# Nanobody design review: a CYTH domain-containing protein

The target was a CYTH domain-containing protein from the Microgenomates group, possibly a single domain of a larger chain. Its site combined several strands, a loop between two of them, and neighbouring helices.

Target sequence: MDEVEIRGKVGRKEFNKLQEFFSKKTLFVDEYERLTIDISPGFDPKTRNWDQINKKDDNNQIDLRIKKSGKNEKISVKLGYYASKSRQEFEIELKEGELIDSLRLFEALGFKTGMIYFWKSSLYKYNDFEIKINEYPSGYRDWEIESQNPEYDPDELATELNLHPFTEEEFREYIDWKNNNLHEIYSIDKVKELLKNYV

Starting nanobody: QVQLVESGGGLVQAGGSLRLSCAASGFTSSLRLTYWYRQAPGKEREWVAAINSNGDFIEYADSVKGRFTISRDNAKNTVYLQMNSLKPEDTAVYYCYVFTFGSYWGQGTQVTVSA

The two are predicted to dock like this:
């Protein structure tokens, strides 16, 4: 799926203003919690970082995630260079009990390391933009604006809303910061513990 | 089983102080964002304060900033709300809410501030 997407951080005050603005414009689409198990290759638990995210033009990159939102659980794979405009994508919906079995299968194939993410998203649609406002258990918040329609430029909307998109360097720094401060190191045992208490 | 138990509510005169506690048990994640919310009769529930598990992220609603202090004691798995300079408009049921892997609410504790 081809899309133009930009991202940035936002404080509580701006977060509340954005939620109020989009809710009043009757643009609210959904609110969901997302648990993501990212077992993409190249994760180093000592640095809490992926070596492949730092390699330019590597078309052999694998983005392998298992995602859970409520009862909806799926495997999501993207193949190709991380910064490519478009990557080949595959998704498989999982049935009850298959999430842990999928992790065991991937570990047998060598996908043994990674991280666990959790956040709450509020999803809004405004013209042909999709806007996500994400809140993490650490208290930090970020936003995403994207569009598949070239007549709708996410940077113009960000300017209108007085939002400050990350530069590429700022985004990499933010990812490194999140990995060291917000996300948990993956293990099957940790996933099992979290799922016992997840509603 | 995750449980949240609020305590410390009561009746107090305007200008007084109360300390609320939210005791948590059954959580498996170290990453938790704890909120205090309140709901006055006939009004919508409103956010009051938030603190994360490290204590390095703290936020307050404008209406309580400078008067309320949120804090935590990780050894007791308890988050506190110190409420000073209380006003009649602070009268409400105060709820503990924890955002982690899942969302959890306590049962609430009544705070009543008399003129």
């Amino acid at each position: 799926m081809d899309e133009v997407e930009i991202r940035g951080k936002v404080g509580r005050k701006e977060f509340n203003k954005l939620q109020e603005f989009f809710s009043k414009k009757t643009l609210f689409v959904d609110e969901y919690e997302r648990l993501t198990i990212d077992i993409s290759p190249g994760f180093d638990p000592k640095t809490r970082n992926w070596d492949q995210i730092n390699k330019k033009d590597d078309n052999n990159q694998i983005d392998l995630r298992i995602k859970k939102s409520g009862k909806n659980e799926k495997i999501s794979v993207k193949l190709g260079y991380y910064a490519s405009k478009s990557r080949q994508e595959f998704e498989i919906e999982l049935k009850e009990g298959e999430l842990i079995d999928s992790l065991r299968l991937f570990e047998a194939l060598g996908f043994k390391t990674g991280m666990i993410y959790f956040w709450k998203s509020s999803l809004y649609k405004y013209n042909d933009f999709e806007i996500k406002i994400n809140e993490y258990p650490s208290g930090y918040r970020d936003w995403e604006i994207e569009s598949q329609n070239p007549e709708y430029d996410p940077d113009e909307l960000a300017t209108e809303l007085n939002l400050h998109p990350f530069t590429e360097e700022e985004f990499r720094e933010y990812i490194d910061w999140k990995n060291n401060n917000l996300h948990e190191i993956y293990s099957i045992d940790k996933v099992k513990e979290l799922l016992k208490n997840y509603v | 089983q995750v449980q949240l138990v609020e305590s410390g509510g009561g009746l107090v005169q305007a200008g007084g102080s109360l300390r609320l506690s939210c005791a948590a048990s059954g959580f498996t994640s170290s990453l938790r964002l704890t909120y205090w919310y309140r709901q006055a009769p006939g009004k919508e529930r409103e956010w009051v304060a938030a603190i994360n598990s490290n204590g390095d992220f703290i936020e307050y609603a404008d209406s309580v900033k400078g008067r309320f202090t949120i804090s935590r004691d990780n050894a007791k798995n308890t988050v506190y709300l110190q409420m000073n300079s209380l006003k009649p408009e602070d009268t409400a049921v105060y709820y503990c809410y924890v955002f982690t892997f899942g969302s959890y609410w306590g049962q609430g504790t009544q705070v009543t501030v008399s003129a």

Residues are numbered sequentially along each chain, without an antibody scheme. At the start, the binder's CDR3 lay against the target's strands around Phe118 and Lys120. CDR1 and CDR2 held the target's Pro137–Ser138 loop, and CDR1 also reached the helical residues Leu182 and Glu193.

All structures and binding outcomes here were computed, not measured. Each round mutated the reference, meaning the best design up to that point.

## Aromatic contacts in CDR2 and CDR3

Round 1 introduced F57D/T100M. The binder's Phe57 had rested on the target's Ser138, Gly139 and Tyr140, while Thr100 only grazed Phe118 and Pro137. The binder bearing these mutations was predicted to stick far worse than the reference. It could not be placed reliably on the target. Trading an aromatic ring for a charge may have hurt, but neither mutation was isolated.

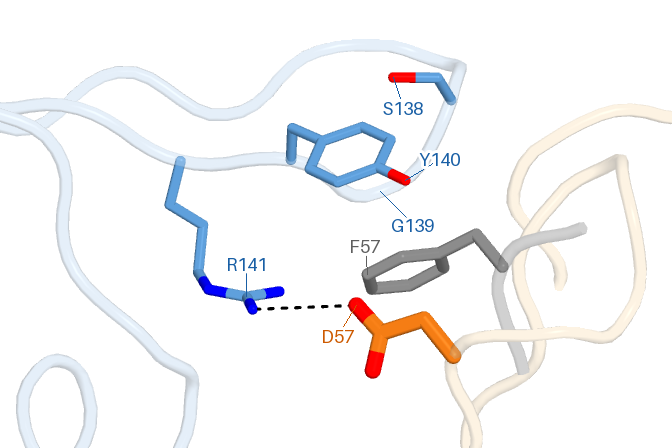
F57D beside target Ser138, Gly139 and Tyr140, with the old side chain gray, the new one orange and target residues blue. In every panel, a dashed line is a polar contact in that particular model; the discussion ignores those that don't recur across predictions.

Round 2 tried F99V/G102N. The binder's Phe99 had covered the target's Phe118 to Lys120 and Glu135 to Pro137, and Gly102 had brushed Glu33, Phe118 and Tyr198. The pair made predicted binding far worse. No dependable complex emerged. Valine may have been too short to span the strands, though Asn102 could also have been responsible.

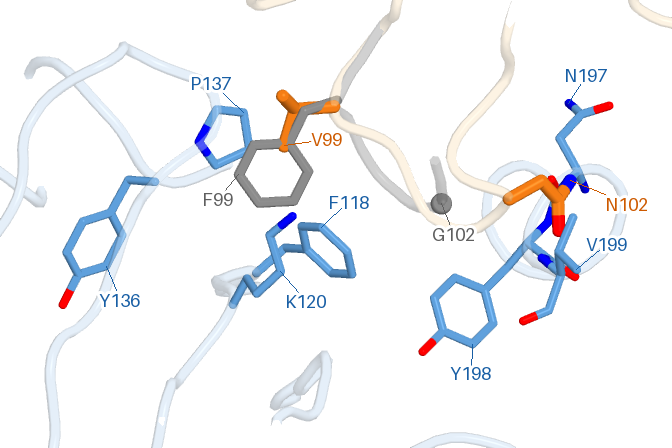
F99V/G102N laid onto the earlier design's pose, near target Phe118, Lys120, Pro137 and Tyr198.

## CDR1 at the target's Pro137 and Leu182

Round 3 made L33I. The binder's Leu33 had formed a backbone-to-backbone hydrogen bond with the target's Pro137 and leaned on Pro137 and Gly139. Modelled binding strength was higher than for the reference, and the mutation was kept. Ile33 retained those contacts and added Ser138, although the binder's Phe57 left Ser138 and Phe99 left Glu135. A beta-branched side chain may have suited the extended backbone that paired with this loop.

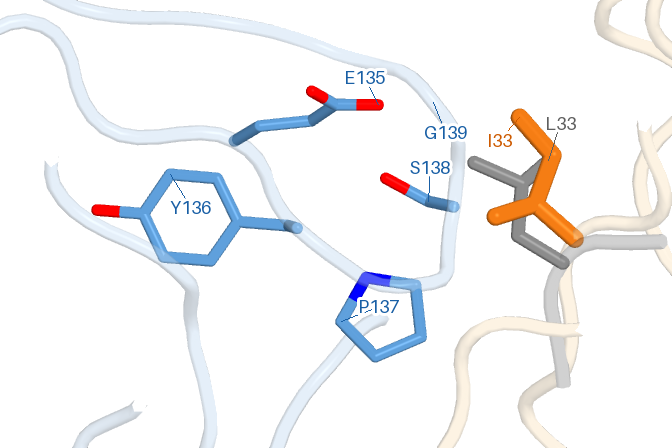
L33I beside target Pro137, Ser138 and Gly139.

Round 4 tested L31A, at a binder leucine that had lain against the target's Leu182. This binder was predicted to hold the target far better and became the reference. Ala31 still touched Leu182, while the binder's Ser30 gained hydrogen bonding to the target's Glu184 and Phe101 reached Tyr117. Removing bulk probably let CDR1 settle more closely without giving up its nonpolar contact.

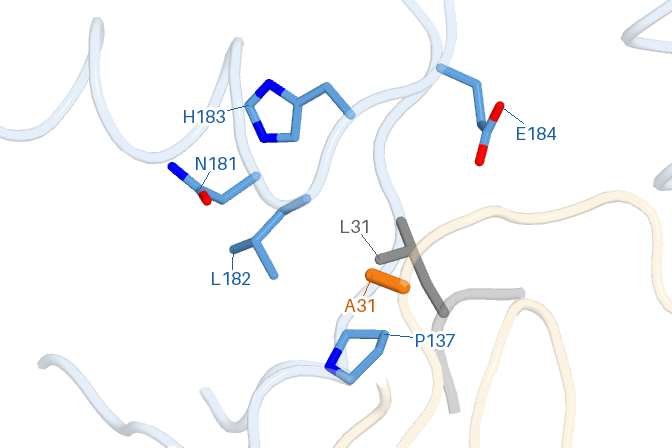
L31A beside target Asn181, Leu182 and Glu184.

## CDR3 across the strands

Round 5 combined F99W/F101V. In the reference, the binder's Phe99 touched the target's Glu33, Phe118, Lys120, Tyr136 and Pro137. Phe101 met Leu35, Ile116 to Phe118, Glu184 and Leu194. Together the mutations improved predicted binding, and both were carried forward.

Trp99 covered much the same surface, added the target's Glu135 and hydrogen-bonded to Glu33, as an indole can and a phenyl ring cannot. Val101 sat among the target's Phe118, Leu194 and Tyr198. Elsewhere, the binder's Asn54 gained a hydrogen bond to Asn181, Tyr104 switched from the backbone of Asn197 to its side chain, and Ser103 lost its bond to Glu33. The larger and smaller side chains may have complemented each other, but their separate effects remained unknown.

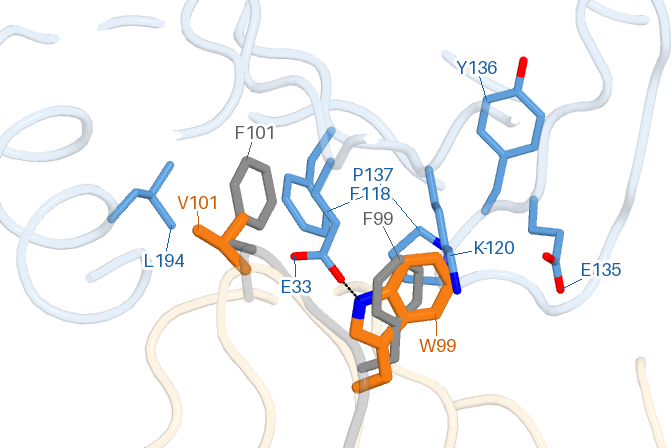
F99W/F101V among target Glu33, Phe118, Lys120, Pro137 and Leu194.

## CDR1 and CDR2 between the loop and the Asn181 helix

Round 6 introduced N52I. The binder's Asn52 had rested against the target's Ser138 and hydrogen-bonded to its backbone. Computed binding strength fell far below that of the reference. Ile52 still touched Ser138 but could not supply the bond, and the binder's Ile33 and Asn54 lost their bonds to Pro137 and Asn181, respectively. The amide probably helped align both CDRs on the target.

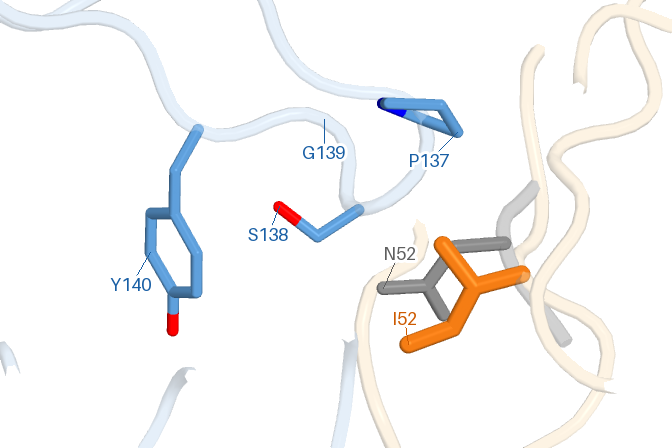
N52I beside target Pro137, Ser138 and Gly139.

Round 7 tried S29T, where the binder's serine had only skimmed the target's Glu184 and Leu194. The variant was expected to stick far worse than the reference. Thr29 pressed against Leu182 and Glu184, and its CDR1 neighbours found new contacts with the target's Trp177, Asn181 and Glu184. However, the binder's Thr28 and Ser30 lost backbone hydrogen bonds to Lys190 and Glu184, and Ile33 lost its packing against Pro137. The extra methyl group seemed to push CDR1 into a poorer arrangement.

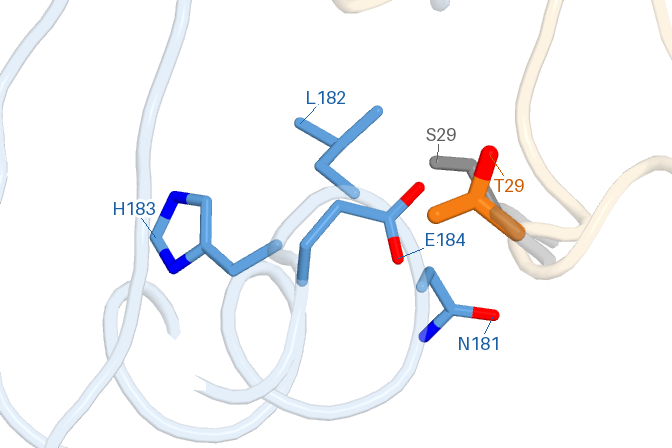
S29T near target Leu182 and Glu184, with the old binder laid onto the new pose.

Round 8 made N54S, at the binder asparagine that hydrogen-bonded to the target's Asn181. The mutation left predicted binding about the same and was not adopted. Ser54 had no lasting target contact, while the binder's Asp56 gained a hydrogen bond to Tyr140. Either the Asn181 bond contributed little or the new one made up for it.

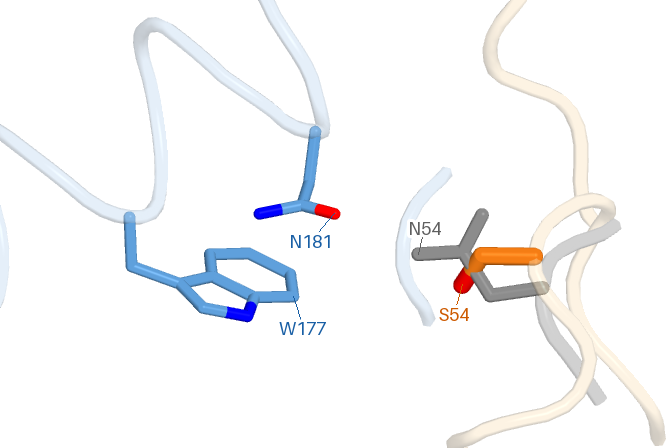
N54S near target Trp177 and Asn181.

Round 9 paired A31S/R32I. The binder's Ala31 had touched the target's Leu182, and Arg32 had made only glancing contact with Pro137. Modelled binding strength was far lower than for the reference. Ser31 moved to the target's Asn181, forming a backbone-to-backbone bond, and Ile32 settled against Pro137. The binder's Ile33 shifted toward Ser138 and Gly139, and Thr28 and Ser30 lost the same backbone bonds as in round 7. This again suggested a displaced CDR1, which either mutation could have caused.

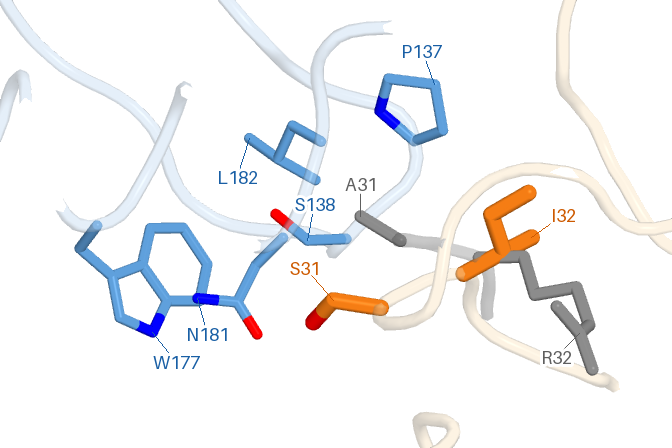
A31S/R32I near target Pro137, Asn181 and Leu182, with the old binder laid onto the new pose.

## Around the target's Arg12 and Arg141

Round 10 tested I33E. The binder's Ile33 had held the target's Pro137 through both packing and a backbone bond. The mutation made the binder bind far worse in the prediction. Glu33 kept the backbone bond, touched Gly139 and formed a salt bridge with Arg12, but no longer lay against Pro137. The binder's Glu59 lost its bridge to Arg141, Ala31 left Leu182, and Asn54 lost its bond to Asn181. The new charge pair apparently could not repay the loss of a nonpolar fit and the surrounding contacts.

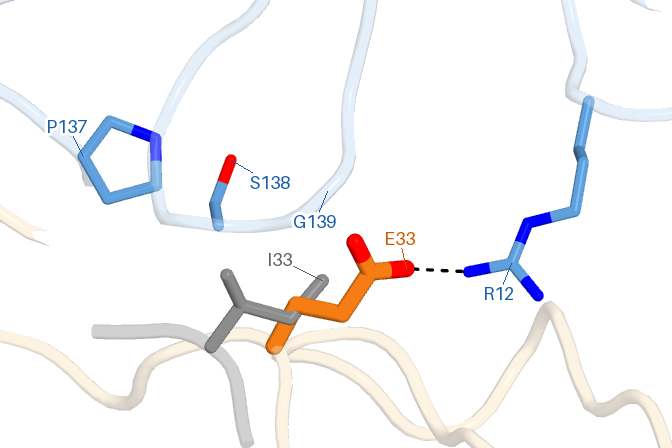
I33E beside target Arg12, Pro137 and Gly139.

Round 11 introduced D56E/E59Y. The binder's Asp56 had lightly touched the target's Tyr140 and Trp177, while Glu59 formed salt bridges with Arg12 and Arg141. This binder was predicted to stick far less well than the reference. Glu56 stayed peripheral, and Tyr59 lay against Arg12 with neither bridge. Hydrogen bonds from the binder's Asn54 and Tyr104 also disappeared. Losing the charge opposite the arginines was the likeliest cause, although E59Y was not tested alone.

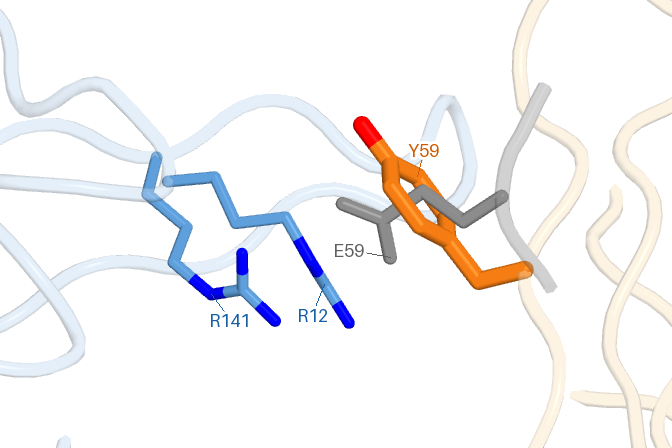
E59Y beside target Arg12 and Arg141.

## CDR3 and the edges of the site

Round 12 tried A31N/T100S. The binder's Ala31 had sat against the target's Leu182, with Thr100 at the fringe of Phe118 and Pro137. Computed binding strength was far below that of the reference. The variant's placement was too uncertain to read contacts from. A preference for a small nonpolar residue at position 31 would fit the earlier rounds, but Ser100 may also have contributed.

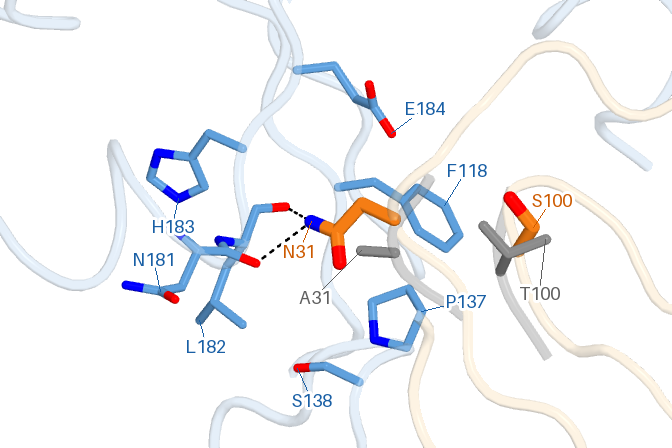
A31N/T100S near target Phe118, Pro137 and Leu182.

Round 13 made T100V, exchanging a hydroxyl for a methyl where the binder grazed the target's Phe118 and Pro137. The mutation made predicted binding far worse. Val100 grazed the same residues, so the contacts did not explain the drop. The hydroxyl may have helped shape CDR3, although the serine variant, which kept one, had also fared badly alongside A31N.

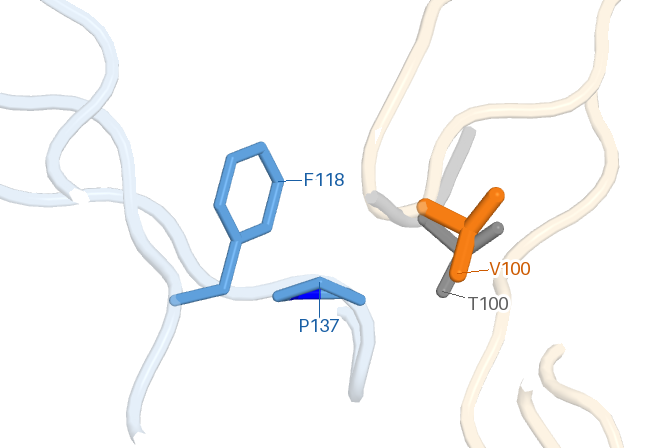
T100V near target Phe118 and Pro137.

Round 14 tested G102S, at a binder glycine in faint contact with the target's Phe118 and Asn197. The variant was expected to hold the target far more weakly than the reference. Ser102 nestled against Asn197 and hydrogen-bonded to its backbone, with no losses elsewhere to account for the result. Glycine may have allowed a backbone turn that other residues strain, which would also fit round 2.

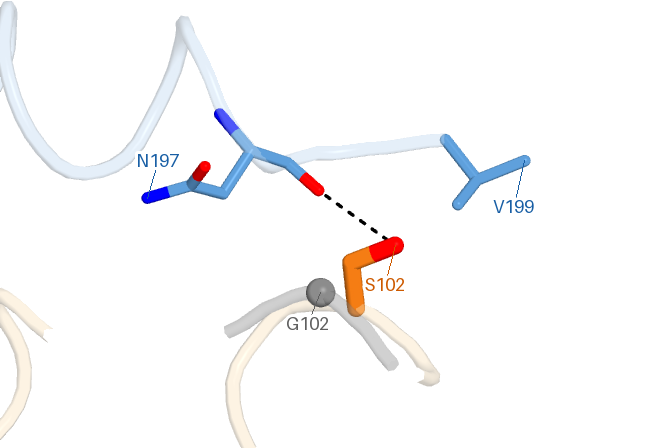
G102S beside target Asn197 and Val199.

Round 15 combined D56G/V101I. The binder's Asp56 had brushed the target's Tyr140 and Trp177, and Val101 had fitted among Phe118, Leu194 and Tyr198. Predicted binding strength was lower than for the reference. Ile101 kept those contacts and added Asn197, while Gly56 only skirted Tyr140. The binder's Phe57 regained Ser138, and Asn54 lost its bond to Asn181. Crowding at position 101 or a looser CDR2 could have been responsible.

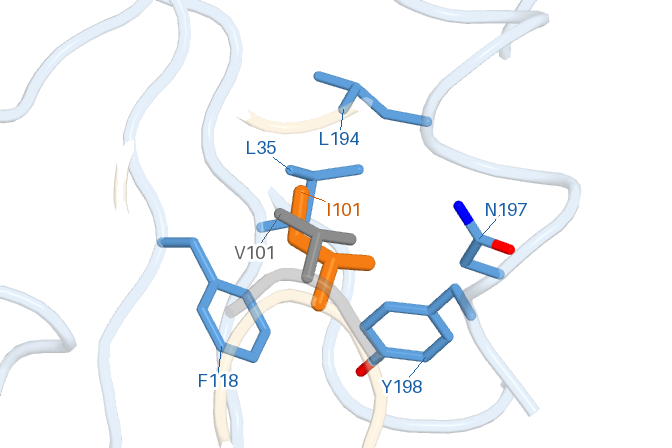
V101I among target Phe118, Leu194, Asn197 and Tyr198.

## The whole interface

The best design was the one from round 5, carrying L31A/L33I/F99W/F101V. It was predicted to bind far better than the starting nanobody, with a confidently modelled interface.

Final nanobody: QVQLVESGGGLVQAGGSLRLSCAASGFTSSARITYWYRQAPGKEREWVAAINSNGDFIEYADSVKGRFTISRDNAKNTVYLQMNSLKPEDTAVYYCYVWTVGSYWGQGTQVTVSA

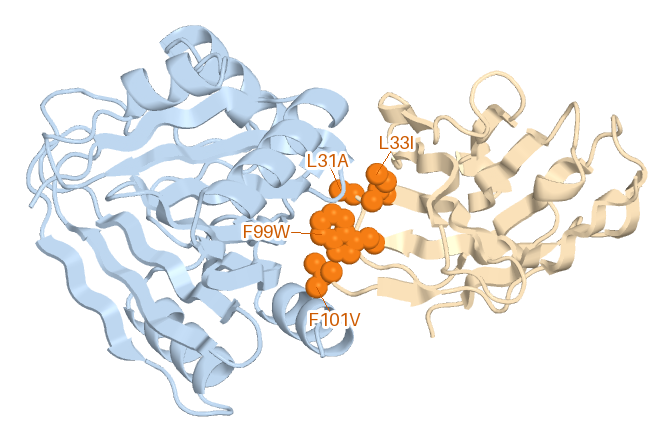
The final complex, with the target pale blue, the binder pale orange and the side chains of L31A/L33I/F99W/F101V as orange spheres.

At the target's Pro137–Tyr140 stretch, the predictions favored a binder with nonpolar, branched Ile33 and hydrogen-bonding Asn52, probably supported by aromatic Phe57. They favored small Ala31 against the target's Leu182 and, less certainly, acidic Glu59 opposite Arg12 and Arg141. Over the strands and adjacent helix, they preferred the binder's large Trp99 together with compact Val101, with Thr100 and Gly102 left in place. Binder position 54 tolerated serine.

The predictions argued against added bulk at binder positions 29 and 31, a negative charge at 33, and a nonpolar replacement at 52. They also cautioned against treating Ser29, Thr100 and Gly102 as free positions merely because they made little contact. A new salt bridge or hydrogen bond was no guarantee of better predicted binding, especially when CDR1 gave up its existing contacts to form it.